The target is the glycine cleavage system H protein, a small carrier that shuttles reaction intermediates on a lipoyl arm. The site considered here spans an acidic loop, a partly hydrophobic patch beside a helix, and an exposed strand. The binder is a nanobody, numbered sequentially rather than by an antibody scheme. All structures and outcomes below were computed, and none was measured in an experiment.

Target sequence: MSIPTDRTYSETHEWLKVEGDVLTIGLTSYAVDQLTDVTFAEMQPVGTEIGAGDSIGEVESVKTSSDVYSPVGGEIIEVNDEVESSPEILNSDPFEAGWLVKIKISDQGSLGDAMDAEAYSASIA

Starting nanobody: EVQLVESGGGLVQAGGFLRLSCELRGSSFPINNMAWFRQAPGKEREFVAGMSSKIKYAEFVKGRFTISRDNAKSTVYLQMSSLKPEDTAIYFCARALFGFIFDDPDSYHYWGRGTQVTVSS

## Design 1: Leu97

The first replacement was leucine 97 to histidine, in CDR3. The leucine only grazed the target's Glu11, Thr12 and His13. Computed binding went down sharply, and the model could no longer place the nanobody reliably. Such light contacts do not explain the loss, though leucine may have helped shape its own loop.

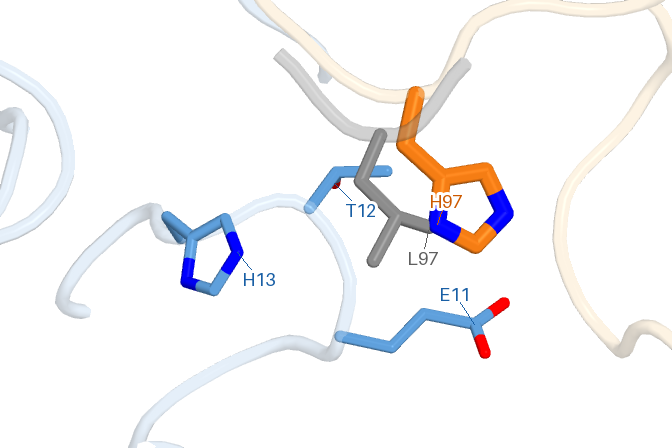
Leucine 97 to histidine near the target's Glu11, Thr12 and His13, with the old side chain gray, the new one orange and target residues blue. Each close-up shows one of several predicted models, with close polar atoms joined by dashes; the text follows the consensus of the predictions, so the two can differ.

## Design 2: Arg95 and Leu97

Arginine 95 to glutamine was paired with leucine 97 to tyrosine. The arginine had formed a salt bridge with the target's Glu11, close to the leucine. This design came out far behind the start in the prediction, with no dependable pose. Glutamine cannot supply the positive charge, but the tyrosine could also have been responsible.

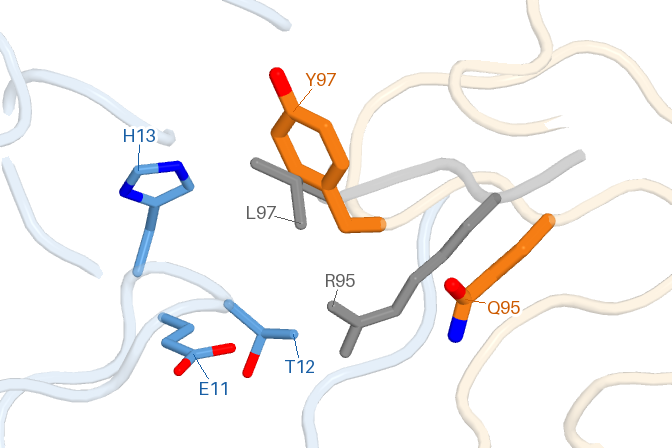
Arginine 95 to glutamine and leucine 97 to tyrosine, with the target's Glu11, Thr12 and His13.

## Design 3: Arg95 and Ile101

Next came arginine 95 to tyrosine and isoleucine 101 to arginine. The old residues had paired with the target's Glu11 and rested against its Thr64, respectively. Predicted binding was weaker, and the pose was uncertain. Losing the salt bridge may have hurt, as may putting a positive charge near the target's Lys63.

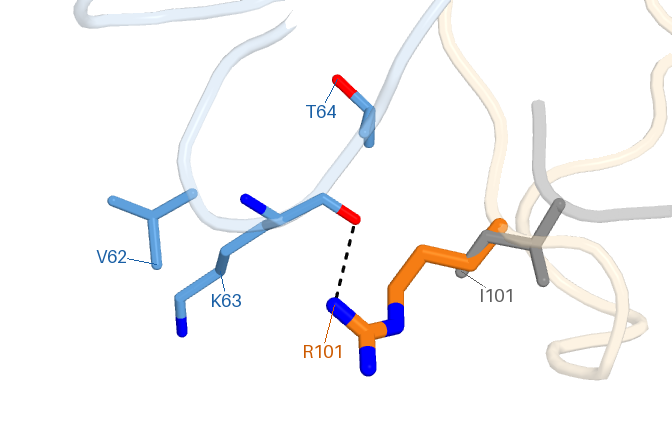
Isoleucine 101 to arginine beside the target's Val62, Lys63 and Thr64.

## Design 4: Ser27, Asn33 and Gly99

This design combined serine 27 to arginine, asparagine 33 to methionine and glycine 99 to asparagine. The originals had hydrogen-bonded to the target's Glu11, Tyr69 and Ser66, respectively, the glycine through its backbone. By the model, it was much less likely to bind, and no clear arrangement emerged. Three bonding positions had changed together, so none could be singled out.

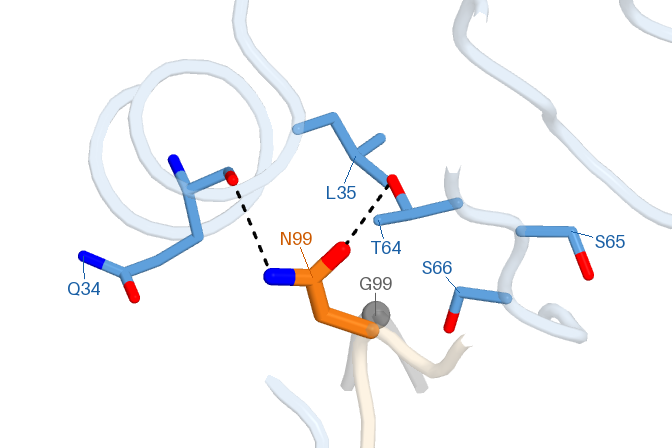
Glycine 99 to asparagine among the target's Gln34, Leu35, Thr64, Ser65 and Ser66.

## Design 5: Pro30

In CDR1, the replacement was proline 30 to tyrosine. The proline had lain against the target's Gly53. Computed binding went up, and this became the working design. The tyrosine covered both Ala52 and Gly53, whose lack of bulk probably let a flat ring settle close to the backbone. Nearby, the binder's Phe29 gained contact with the target's Asp113, while its Ser28 lost a hydrogen bond to that residue.

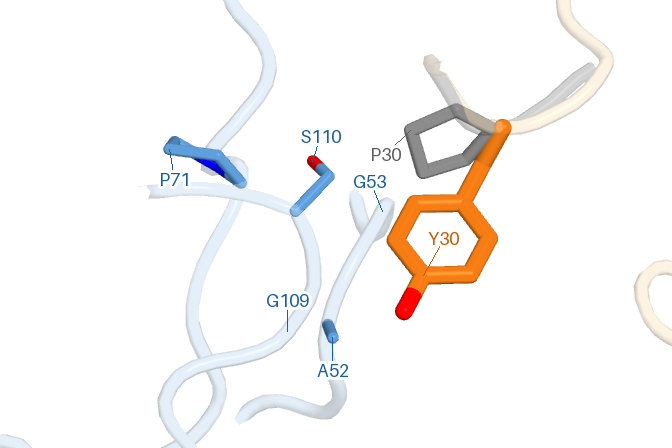
Proline 30 to tyrosine, with the target's Ala52, Gly53, Pro71, Gly109 and Ser110.

## Design 6: Tyr30 and Phe98

Tyrosine 30 to phenylalanine came with phenylalanine 98 to arginine. Tyr30 had covered the target's Ala52 and Gly53, and Phe98 had nestled among its Leu27, Ala31, Leu35 and Ser66. Predicted binding was far weaker than for the working design, and the model found no convincing pose. A charge in that greasy pocket was a plausible cause, although the tyrosine's hydroxyl had gone too.

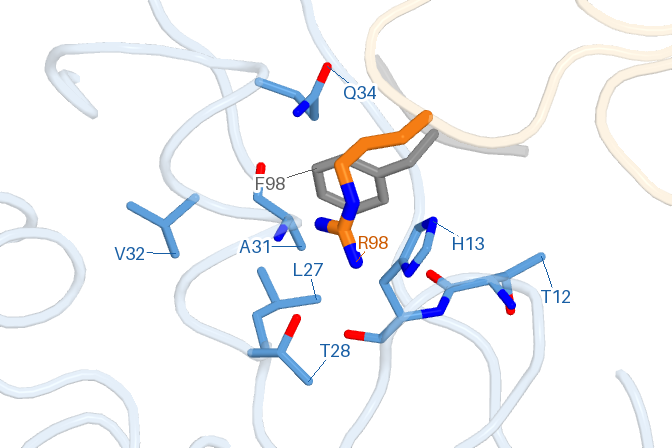
Phenylalanine 98 to arginine, laid onto the earlier design's pose, near the target's His13, Leu27, Ala31 and Gln34.

## Design 7: Phe98

The pocket around the target's Leu27, Ala31 and Leu35 was the setting for a single replacement, phenylalanine 98 to tryptophan. The design came out behind in the prediction. Tryptophan kept the old contacts, reached the target's His13, Gln34 and Val59, and hydrogen-bonded to the backbone of Ala31. However, the binder's Phe29 lost touch with the target's Asp113. The larger ring may have shifted the nanobody, so that touching more did not mean fitting better.

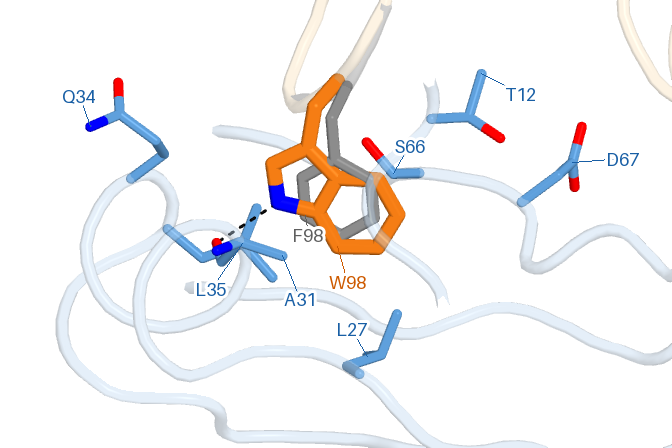
Phenylalanine 98 to tryptophan among the target's Leu27, Ala31, Gln34, Leu35 and Ser66.

## Design 8: Tyr30

Tyrosine 30 to leucine exchanged the ring lying over the target's Ala52 and Gly53 for a branched side chain. Computed binding dropped. Leucine reached only Gly53, and the binder's Phe29 came away from the target's Asp113 and Ala114. Hydrophobicity alone apparently could not match the tyrosine's length and flat face.

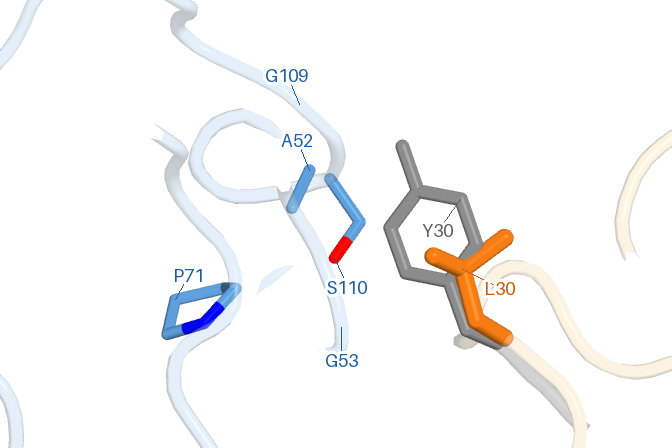
Tyrosine 30 to leucine, with the target's Ala52, Gly53, Pro71 and Ser110.

## Design 9: Phe29, Tyr30 and Ser52

Here tyrosine 30 to leucine was joined by phenylalanine 29 to alanine and serine 52 to glutamine. Beside Tyr30, Phe29 had touched the target's Ser10, Glu11, Asp113 and Ala114, while Ser52 in CDR2 had hydrogen-bonded to its Asp67. The prediction put this design far behind. Glutamine met Asp67 and bonded to its backbone, but the alanine and leucine merely brushed Glu11 and Gly53. Since leucine alone had cost less, one or both of its companions probably added to the loss.

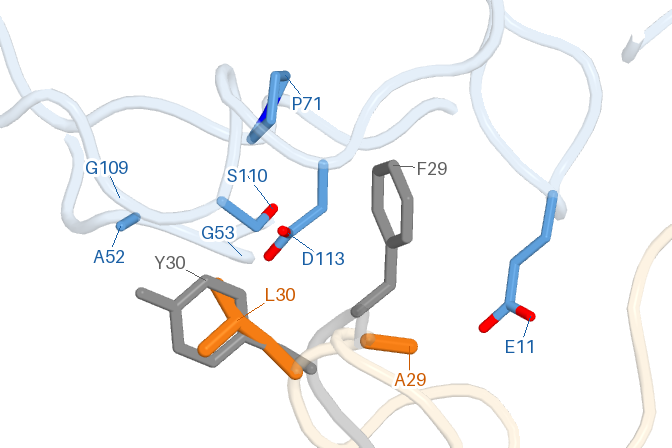
Phenylalanine 29 to alanine and tyrosine 30 to leucine, near the target's Glu11, Gly53 and Asp113.

## Design 10: Ser27

Serine 27 to methionine altered a CDR1 residue that had hydrogen-bonded to the target's Glu11. Predicted binding became much weaker. Methionine found no lasting partner, and the binder's Ser28 and Phe29 both lost contact with the target's Asp113. The small hydroxyl may have tethered this stretch of loop in a way that a long, nonpolar side chain could not.

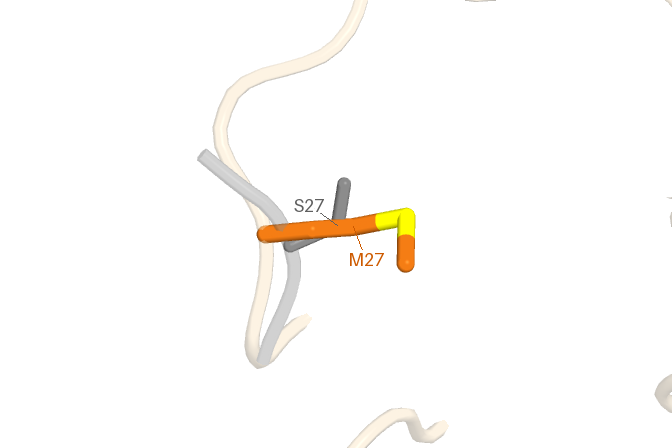
Serine 27 to methionine, with the old binder laid onto the new pose and no target residue close enough to draw.

## Design 11: Asn33, Leu97 and Gly99

The replacements were asparagine 33 to glycine, leucine 97 to aspartate and glycine 99 to phenylalanine. Those positions had bonded to the target's Tyr69, skimmed its Glu11 loop and bonded to its Ser66, respectively. The model rated binding far less likely and could not settle on a pose. A lost hydrogen bond, repulsion from Glu11 and crowding near Ser66 were all possible causes.

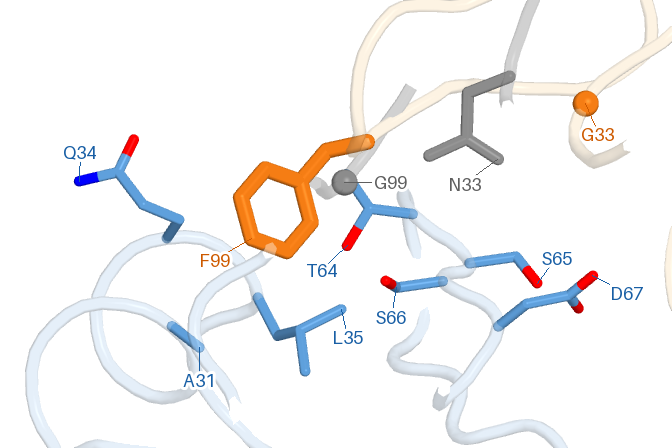
Glycine 99 to phenylalanine and asparagine 33 to glycine, with the target's Gln34, Leu35, Ser66 and Asp67.

## Design 12: Phe29 and Gly99

Phenylalanine 29 to glycine was made alongside glycine 99 to alanine. The ring had spanned the target's Ser10, Glu11, Asp113 and Ala114, and the glycine's backbone had bonded to its Ser66. Predicted binding was stronger, so both replacements entered the working design.

Gly29 made no steady contact and the binder's Ser28 left the target's Asp113, but Tyr30 gained a hydrogen bond to the backbone of the target's Ser110. Ala99 fitted against the target's Gln34 and Leu35. Either a more flexible CDR1 or the added methyl group could have accounted for the gain.

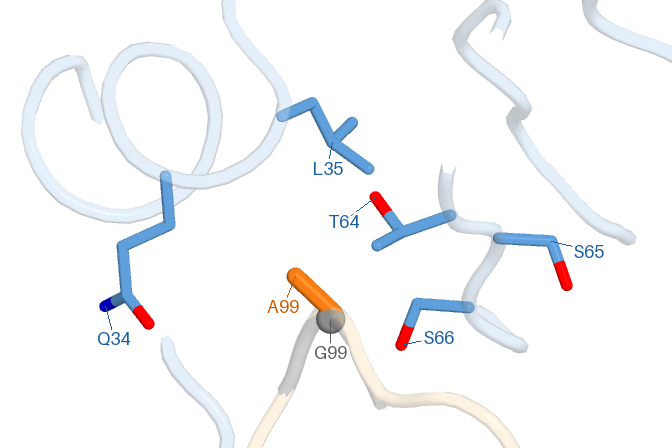
Glycine 99 to alanine beside the target's Gln34, Leu35 and Ser66.

## Design 13: Tyr30 and Phe98

Tyrosine 30 to glutamate was combined with phenylalanine 98 to isoleucine. Tyr30 had touched the target's Ala52, Gly53 and Ser110, while Phe98 had filled the pocket lined by its His13, Leu27, Ala31, Leu35 and Ser66. Computed binding fell steeply, leaving no trustworthy pose. Two rings had disappeared at once, and glutamate may also have been a poor match for the acidic target.

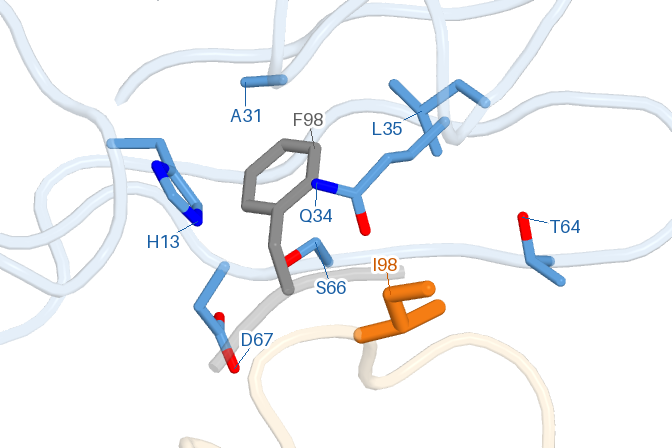
Phenylalanine 98 to isoleucine, laid onto the earlier design's pose, near the target's His13, Ala31, Leu35 and Ser66.

## Design 14: Ser28, Ile31 and Asn32

CDR1 received serine 28 to phenylalanine, isoleucine 31 to valine and asparagine 32 to valine. The serine had been at the fringe of the target's Glu11 and Ser110, the isoleucine had no regular partner, and the asparagine had leaned on the target's Tyr69. This design came out ahead in the prediction and became the working design.

Phe28 lay against the target's Asp113, Val32 kept the Tyr69 contact, and Val31 stayed clear of the target. The binder's Tyr30 now touched the target's Pro71, bonded to its backbone and gained another bond to Ser110, although the binder's Phe100 lost a backbone bond to the target's Ser65. Together, the replacements seem to have seated CDR1 better.

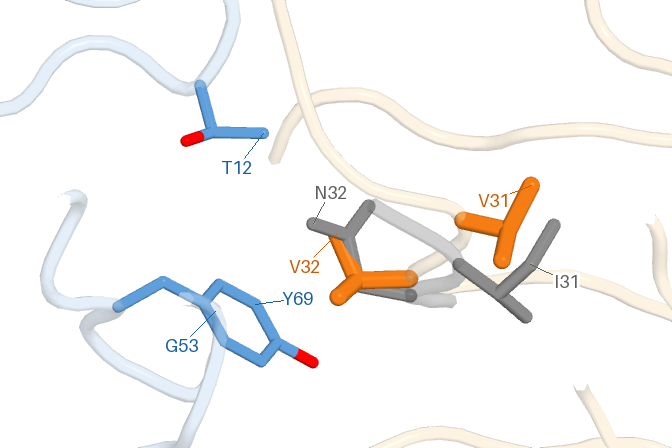
Asparagine 32 to valine and isoleucine 31 to valine, with the target's Thr12, Gly53 and Tyr69.

## Design 15: Val32 and Ala99

Valine 32 to tryptophan accompanied alanine 99 to serine. The valine had touched the target's Tyr69, and the alanine had met its Gln34 and Leu35 while bonding to Ser66 through the backbone. By the model, the result was considerably less likely to bind. Tryptophan added the target's Thr12 and a bond to the Gly53 backbone, but the serine made only faint contacts, and the binder's Tyr30 lost hydrogen bonds to Pro71 and Ser110. The bulky ring may have displaced CDR1, or the polar serine may have loosened CDR3.

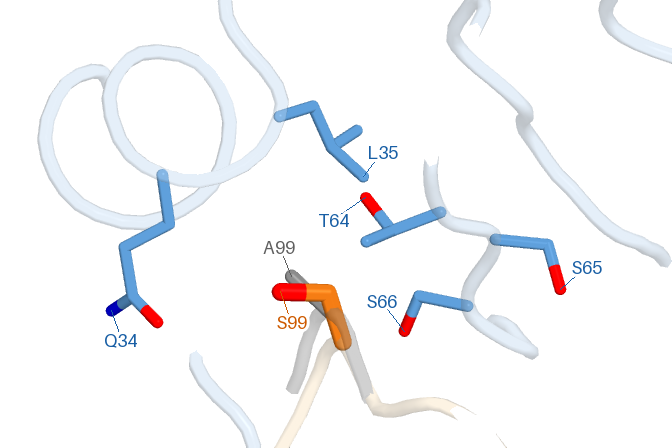
Alanine 99 to serine near the target's Gln34, Leu35, Thr64, Ser65 and Ser66.

## Design 16: Tyr30 and Phe98

Tyrosine 30 to tryptophan was tried with phenylalanine 98 to leucine. The tyrosine had bonded to the target's Pro71 and Ser110, and the phenylalanine had occupied its hydrophobic pocket. Predicted binding was a great deal weaker. Tryptophan stayed against Gly53, Pro71 and Ser110 without the hydrogen bonds, while leucine failed to reach Leu27, Leu35 or Ser66. The binder's Ala99 and Ile101 also lost contacts, suggesting that an underfilled pocket had unsettled CDR3, though neither replacement was tested alone.

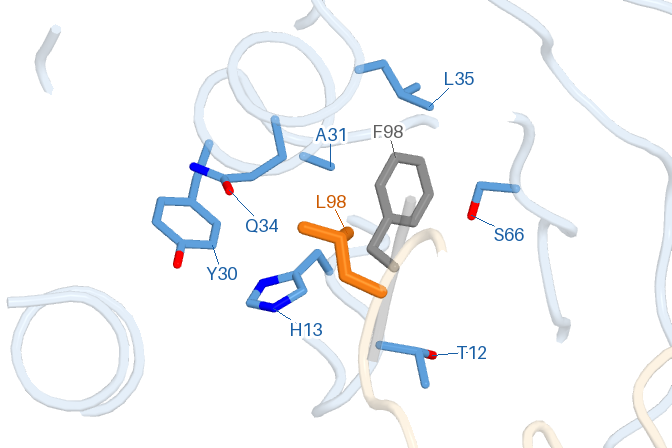
Phenylalanine 98 to leucine among the target's His13, Ala31, Gln34, Leu35 and Ser66.

## What the target wants

Design 14 was the best overall, with a confidently modelled interface and far stronger predicted binding than the start. It carried Phe28, Gly29, Tyr30, Val31, Val32 and Ala99.

Final nanobody: EVQLVESGGGLVQAGGFLRLSCELRGSFGYVVNMAWFRQAPGKEREFVAGMSSKIKYAEFVKGRFTISRDNAKSTVYLQMSSLKPEDTAIYFCARALFAFIFDDPDSYHYWGRGTQVTVSS

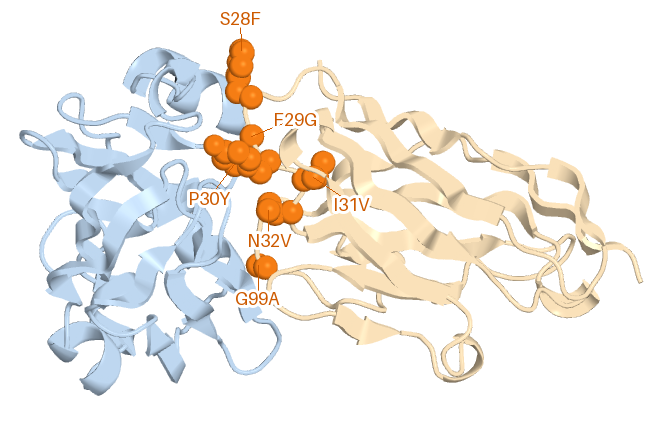
The final complex, with the target pale blue, the binder pale orange and side chains that differ from the start as orange spheres.

The predictions favor two aromatic anchors on the binder: tyrosine at 30, lying over the target's Ala52 and Gly53 and bonding to Pro71 and Ser110, and phenylalanine at 98, filling the pocket around the target's Leu27, Ala31 and Leu35. They also favor a small hydrogen-bonding side chain at 27 for the target's Glu11. Alanine at 99 and the Phe28 and Val32 contacts belonged to the best design, but each arrived with other replacements.

That design also kept polar partners for the target's exposed residues: the binder's Arg95 for Glu11, Asn33 for Tyr69, Ser52 and Ser53 for Asp67, Lys54 for Glu58 and framework Arg69 for Asp54. None was changed in isolation. The predictions argue against swapping either anchor, adding bulk merely to gain contacts, or assuming that a lightly touching residue such as the binder's Leu97 is free to change.